Scientist: The binder covers a surface of strands and loops, with hydrophobic side chains among charged ones, on a DUF2171 domain-containing protein from Streptomyces.

The target sequence is: MAAEQPTMLSHGKLPWPRETLVIDTVSERTGHLVGVIEERTKEGGKVVSRQAFMRPEGGGIEWDVPLERIKRVTEADKA

The starting nanobody, numbered sequentially rather than by an antibody scheme, is: QVQLVETGGGLVQAGGSLRLSCAASGNISSIDLMGWFRQAPGKQRELVAAIFSGGSAKYADSVKGRFTISRDNTKGSVYLQMNSLKPEDTAVYYCAAIVSRSPSDGFDYWGRGTQVTVSS

In silico complex, binder last:
Amino acid sequence: MAAEQPTMLSHGKLPWPRETLVIDTVSERTGHLVGVIEERTKEGGKVVSRQAFMRPEGGGIEWDVPLERIKRVTEADKA
Amino acid sequence: QVQLVETGGGLVQAGGSLRLSCAASGNISSIDLMGWFRQAPGKQRELVAAIFSGGSAKYADSVKGRFTISRDNTKGSVYLQMNSLKPEDTAVYYCAAIVSRSPSDGFDYWGRGTQVTVSS
């Protein structure tokens, strides 16, 4: 990206409904998807980042990773 | 239904501070994400800070280090502490919320806004 371009934040589209159980494929941590925050350039609207936010099982402070790192947990994944 | 009411706006000199408050009422247990937006005349409305119910927060680059969002889940309140204010922070500030069962991906509920004016 061009350095020092001004950006703006927005809430981005969730790939699955809010509260879907997901896993970070790098850390293997699971949690419930609660949001996606996008950062885009003000001029041109270029996406700088998309961060997925997850709430831990049992509650607590949400964490975020790049959206492309998460996938939906299925029943087979839980086995 | 959720209702949001902002308070704390006003006129302040550059370098000063203001604290905005947003009181939520109604079905506040359903609120997942709260945020502050601002809109200056002739400009697009922009998200300046957001906070999830567990306490994780995100800030626009233009306000990082100067603005702090906080949340009191017991009271159903969200706050924006604005320090080192600049004339370019002049805008109407809106509180907004996303509820857990929302049919949309955007913010569902909006306050009427509170004016913040920063004079040089």
């Amino acid at each position: 990206m061009a350095a020092e371009q001004p950006t703006m934040l927005s809430h981005g589209k969730l790939p699955w409904p809010r509260e879907t159980l997901v896993i970070d494929t790098v850390s293997e941590r699971t949690g419930h998807l609660v949001g996606v925050i996008e950062e885009r350039t003000k001029e041109g609207g270029k996406v700088v980042s998309r961060q997925a936010f997850m709430r831990p099982e049992g509650g607590g402070i949400e964490w975020d990773v790049p959206l492309e790192r998460i996938k939906r947990v299925t029943e087979a994944d839980k086995a | 239904q959720v209702q949001l009411v902002e308070t704390g706006g006003g006129l302040v000199q550059a370098g000063g501070s203001l604290r905005l408050s947003c009181a939520a009422s109604g079905n506040i247990s359903s609120i997942d994400l709260m945020g502050w937006f601002r809109q200056a005349p002739g400009k697009q409305r922009e998200l300046v800070a957001a906070i999830f119910s567990g306490g994780s927060a995100k800030y626009a680059d233009s306000v990082k280090g100067r603005f702090t969002i906080s949340r009191d889940n017991t009271k159903g309140s969200v706050y924006l502490q604005m320090n080192s204010l600049k004339p370019e922070d002049t805008a109407v500030y809106y509180c907004a919320a996303i509820v857990s069962r929302s049919p949309s991906d955007g913010f569902d509920y909006w306050g009427r806004g509170t004016q913040v004016t920063v004079s040089s």

Colleague: Every structure and binding change here is a computed prediction, unconfirmed by measurement.

Scientist: In the first trial, is K58Q + D105E, written K58->Q + D105->E, predicted to give a better binder?

Colleague: No, a comparable one. Binder residue 58 trades target L9 and I37 for F53. In CDR3, E105 keeps the backbone hydrogen bond to target H11 but loses the salt bridge to K13, which seems dispensable. The start remains the current lead.

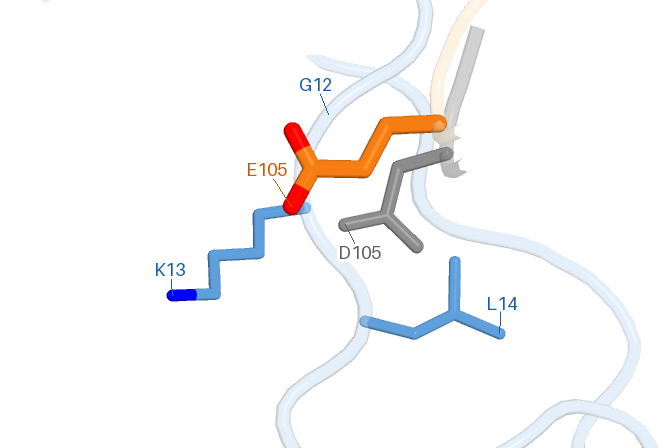
D105->E near target G12, K13 and L14, with the old side chain gray, the new one orange and target residues blue. Each close-up shows one of several predicted models, with close polar atoms joined by dashes; the discussion ignores those that don't recur across predictions.

Scientist: Is binding lost with F52->R?

Colleague: Yes, predicted binding declines sharply. F52, in the binder's CDR2, rests against target V34, G35, I37, F53 and E62. With arginine, no reliable complex emerges; a charge probably suits this largely hydrophobic patch poorly.

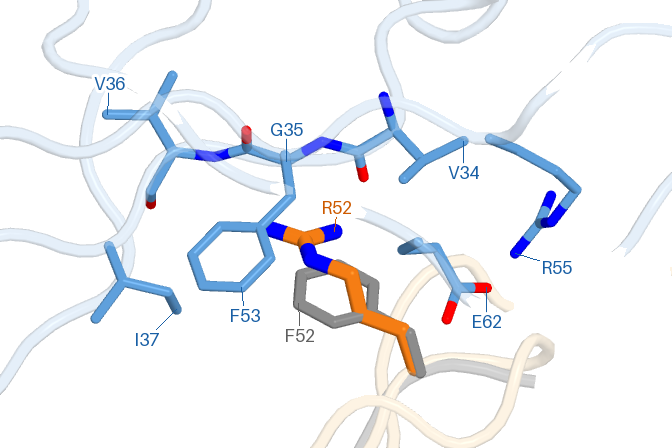
F52->R laid onto the earlier pose, near target V34, I37 and F53.

Scientist: Does binding survive G54->D intact?

Colleague: No, it is predicted to weaken greatly. The backbone of binder G54 hydrogen-bonds to target E62, and the variant has no dependable placement. One acid beside another may be part of the trouble.

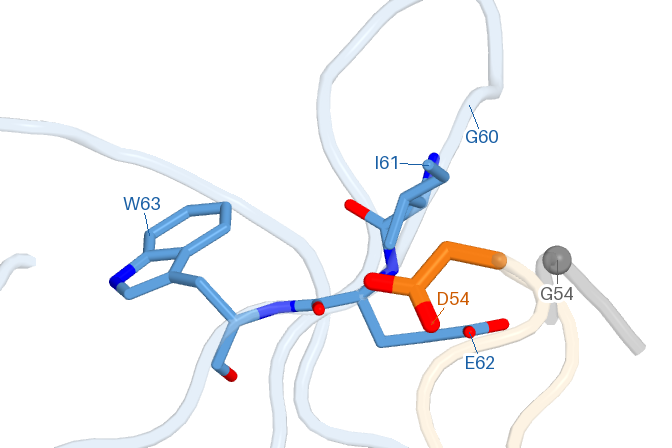
G54->D laid onto the earlier pose, near target G60, I61 and E62.

Scientist: Is G54->N predicted to bind better?

Colleague: No, far worse, again with an uncertain pose. Asparagine is neutral, so charge cannot be the whole explanation. Perhaps the short, branched shape it shares with aspartate fits badly beside target E62.

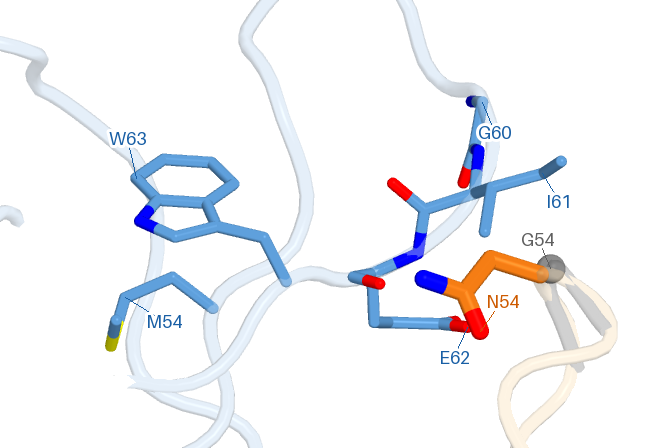
G54->N laid onto the earlier pose, near target G60, I61 and E62.

Scientist: Does F52->I cost binding?

Colleague: Yes, the predicted drop is large. Isoleucine retains target F53 and E62 and reaches W63, but leaves V34, G35 and I37. Binder G55 and S56 also lose their hydrogen bonds to E62, suggesting that the ring helps seat the loop.

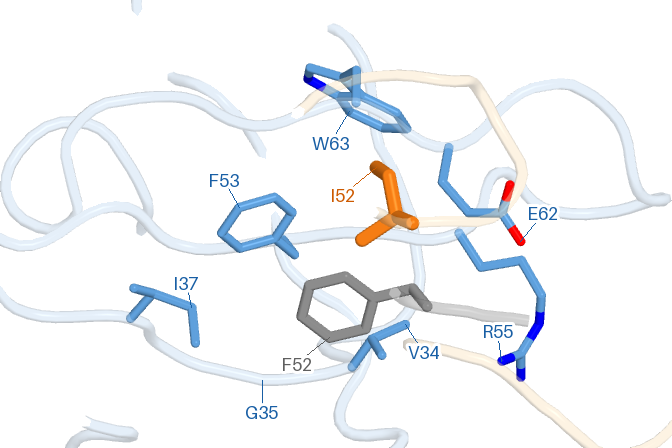
F52->I near target V34, I37, F53, E62 and W63.

Scientist: Does binding come through S102->Q intact?

Colleague: Yes, in the prediction. Either side chain merely grazes target R18. Binder S100 gains a backbone hydrogen bond to R18 without evident benefit, so the swap is not kept.

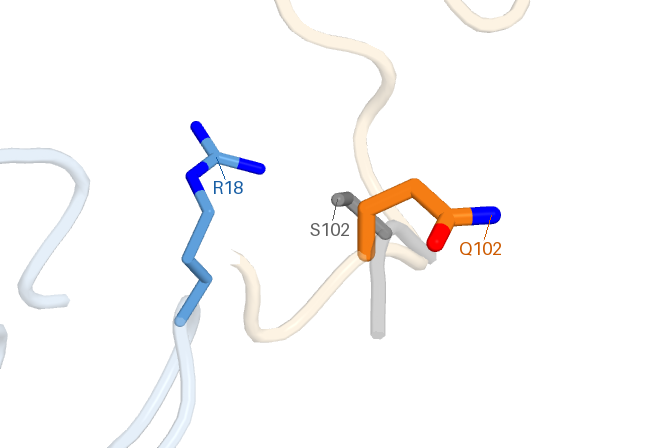
S102->Q near target R18.

Scientist: Is S100->Y + R101->F expected to be the better binder?

Colleague: No, about equal. Like the serine, binder Y100 only brushes target R18 and E19, now also R55. Neither residue at 101 makes lasting contact, so the new rings apparently find little to cover.

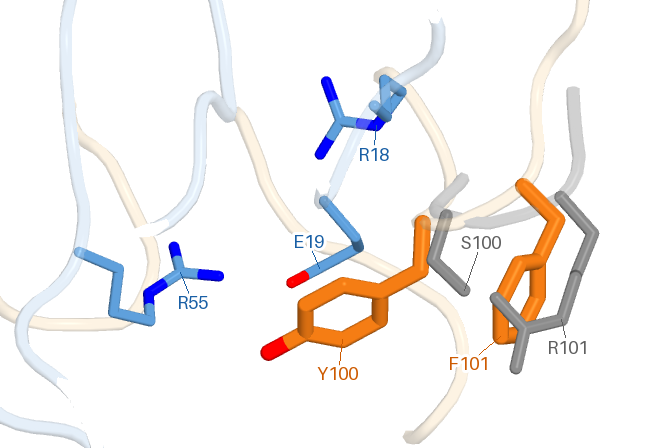
S100->Y + R101->F near target R18, E19 and R55.

Scientist: Is binding lost with S104->T?

Colleague: No, it is predicted to be preserved. Neither side chain engages the target consistently. Elsewhere, binder D32 stops packing against target R18, at no apparent cost.

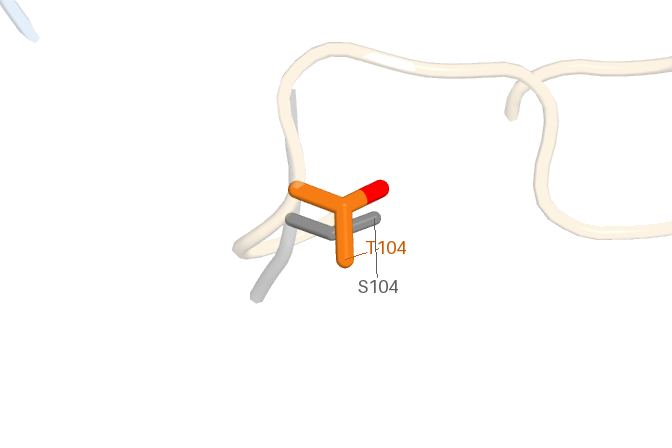
S104->T, with no target residue close enough to draw.

Scientist: Does binding withstand G54->N + S56->N?

Colleague: No, it weakens severely in the prediction, leaving no trustworthy pose. Both original residues hydrogen-bond to target E62. Since G54->N is damaging alone, this trial cannot judge asparagine at 56.

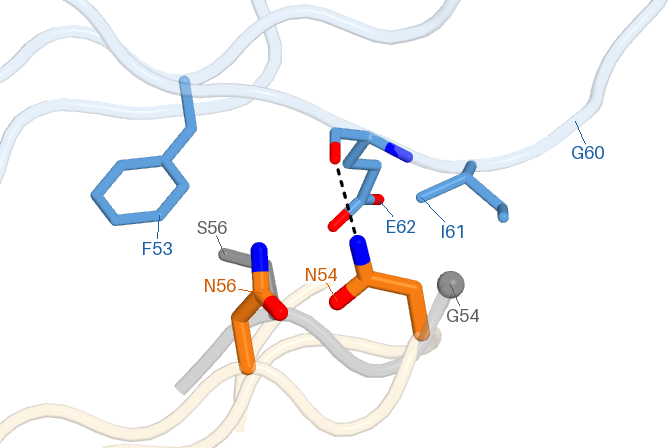
G54->N + S56->N near target F53, G60, I61 and E62.

Scientist: Is Y59->D predicted to improve the binder?

Colleague: No, it is comparable. Tyrosine and aspartate both just skim target L9, so this position probably contributes little. The start is still the current lead.

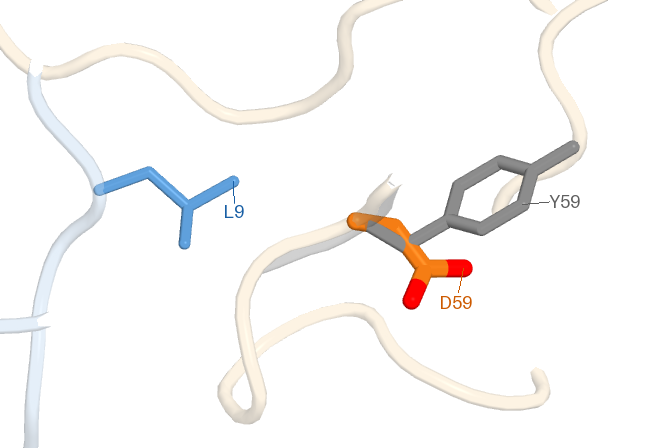
Y59->D near target L9.

Scientist: Is binding lost with D32->E?

Colleague: No, a gain is predicted. This CDR1 acid keeps its salt bridge to target R55 and now packs against V34 rather than R18. The extra methylene plausibly supplies useful reach, despite the like charges of target E19 and now E62 nearby. This variant becomes the current lead.

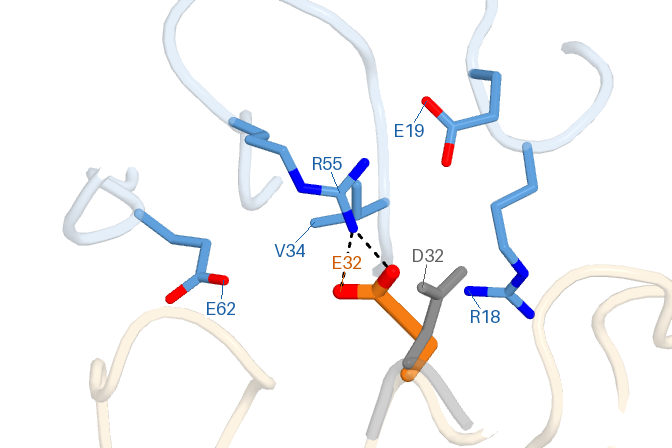
D32->E near target R18, E19, V34, R55 and E62.

Scientist: Does binding survive S56->F intact?

Colleague: No, it is predicted to weaken markedly. The ring keeps the serine's contacts with target F53 and E62 and adds I61. Farther away, new hydrogen bonds form, but binder L47 loses target S10 and binder I98 loses target H11. The bulk may shift the whole nanobody.

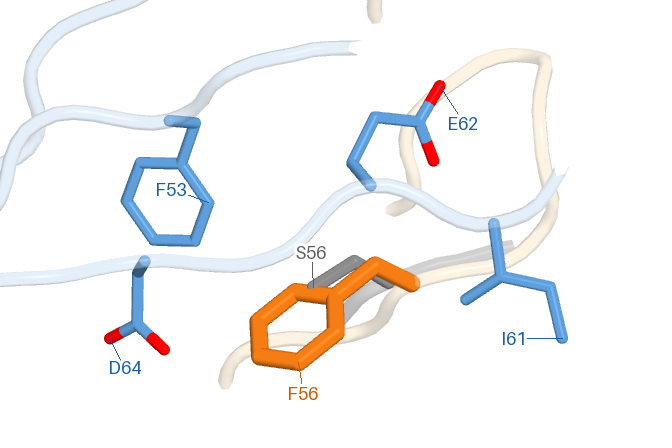
S56->F near target F53, I61, E62 and D64.

Scientist: Is F52->L predicted to be the better binder?

Colleague: No, much worse. Leucine holds target V34, F53 and E62 but misses G35 and I37, as isoleucine does. Hydrophobicity alone seems insufficient without the ring's broad, flat face.

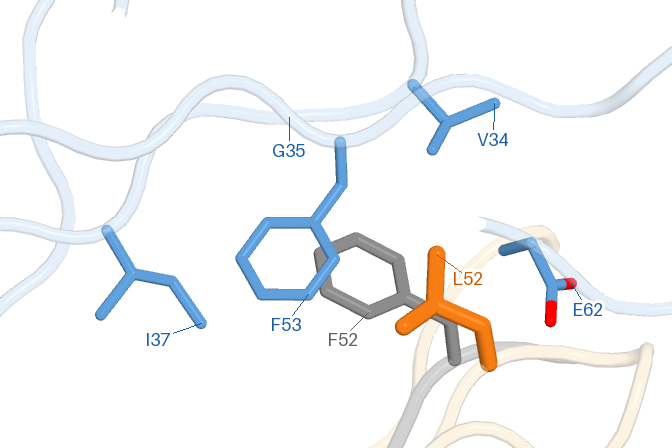
F52->L near target V34, G35, I37, F53 and E62.

Scientist: Does binding suffer with S53->G + D105->T?

Colleague: Yes, predicted binding declines. Binder residue 53 stays at the fringe of target R55 and E62, while 105 loses what is, in the current lead, only a faint contact with target G12 and K13. These small changes don't explain the decline, and neither swap can be singled out.

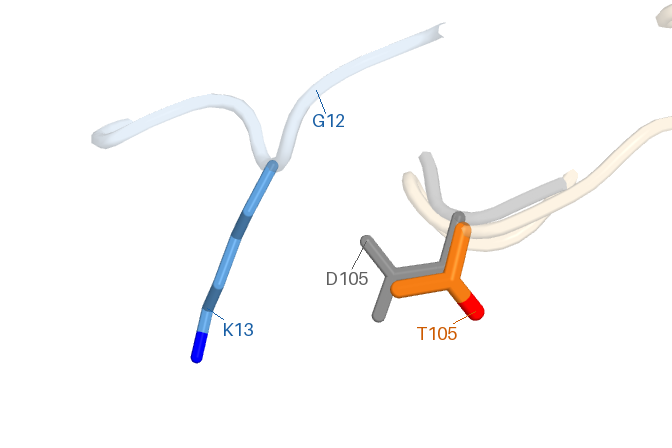
D105->T near target G12 and K13.

Scientist: Does binding survive S53->Q + S56->A intact?

Colleague: Yes, and it is predicted to improve. Binder Q53 hardly meets target R55 and E62, like the serine. A56 preserves the packing against target F53 and E62 and the backbone hydrogen bond to E62, so the hydroxyl seems unnecessary. The contacts reveal no cause for the gain, and the credit belongs to the pair. Both join E32 in the current lead.

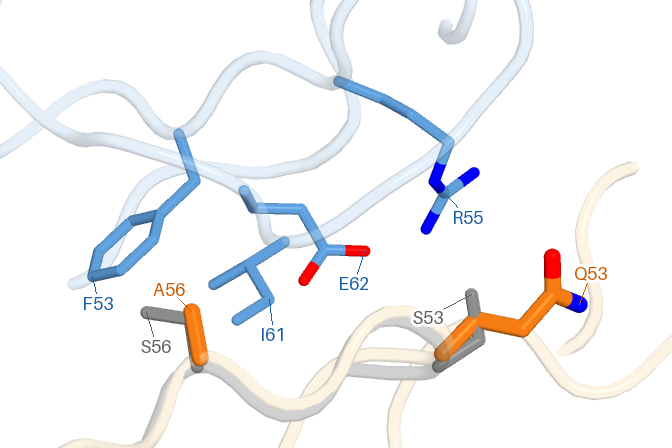
S53->Q + S56->A near target F53, R55, I61 and E62.

Scientist: Is F52->N + S102->W expected to bind better?

Colleague: No, far worse, with no convincing placement. Losing the binder's ring from the patch around target V34 and I37 is the likely cause, given the other swaps at 52. However, tryptophan at 102, on the edge of target R18, is untested alone.

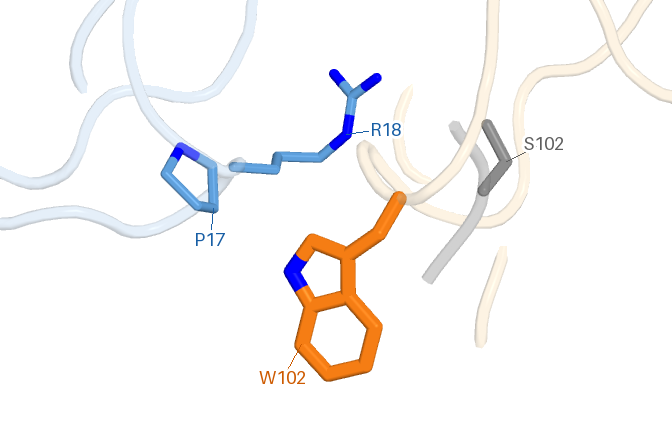
S102->W laid onto the earlier pose, near target P17 and R18.

Scientist: Is binding lost with G54->R?

Colleague: No, it is preserved in the prediction. Arginine keeps the backbone hydrogen bond to target E62, lies against R55, G59, G60 and E62, and hydrogen-bonds to the backbones of P56 and G60. Binder Q53 also gains contacts. Repulsion from target R55 may offset these additions, and the swap is not kept. So glycine is not essential: a long, flexible side chain may find room where aspartate and asparagine cannot, though those are tested on the starting design.

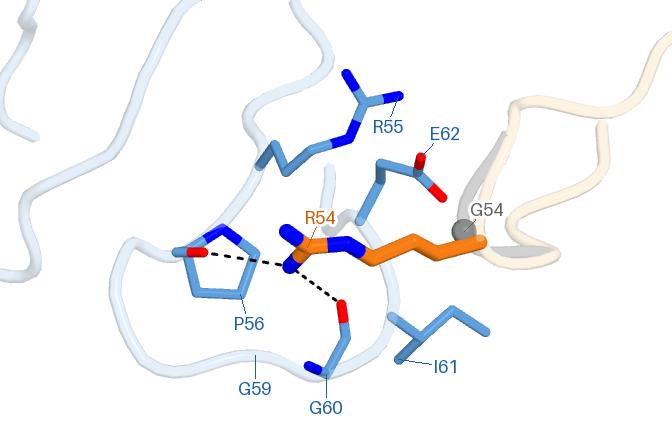
G54->R near target R55, P56, G59, G60 and E62.

Scientist: Which design comes out best overall?

Colleague: The one carrying D32->E + S53->Q + S56->A. It is predicted to bind far better than the start, with a confidently modelled interface.

Its sequence is: QVQLVETGGGLVQAGGSLRLSCAASGNISSIELMGWFRQAPGKQRELVAAIFQGGAAKYADSVKGRFTISRDNTKGSVYLQMNSLKPEDTAVYYCAAIVSRSPSDGFDYWGRGTQVTVSS

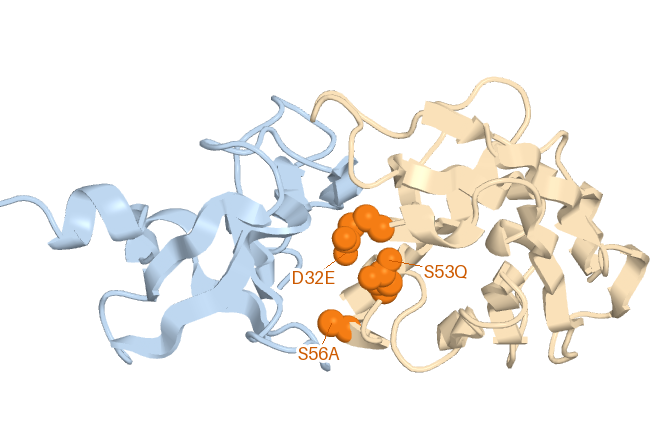
The final complex, with the target pale blue, the binder pale orange and side chains that differ from the start as orange spheres.

Scientist: What does this target want from a binder?

Colleague: The predictions favor a CDR2 with phenylalanine at 52, spanning target V34, G35, I37 and F53, and the backbone of binder residues 54 to 56 hydrogen-bonded to target E62. Glycine serves at 54, with arginine tolerated. Position 56 does well small, best as alanine paired with glutamine at 53. At binder position 32, glutamate is preferred to aspartate for pairing with target R55 while reaching V34.

Around that core, binder L47 and K58 cover target L9, binder I98 meets target H11, and binder E46 forms a salt bridge with target K42. The swaps tried at binder positions 59, 100, 101 and 104, and glutamine at 102, offer no predicted gain. The predictions argue against replacing the ring at 52, putting aspartate or asparagine at 54, crowding 56 with phenylalanine, or combining glycine at 53 with threonine at 105.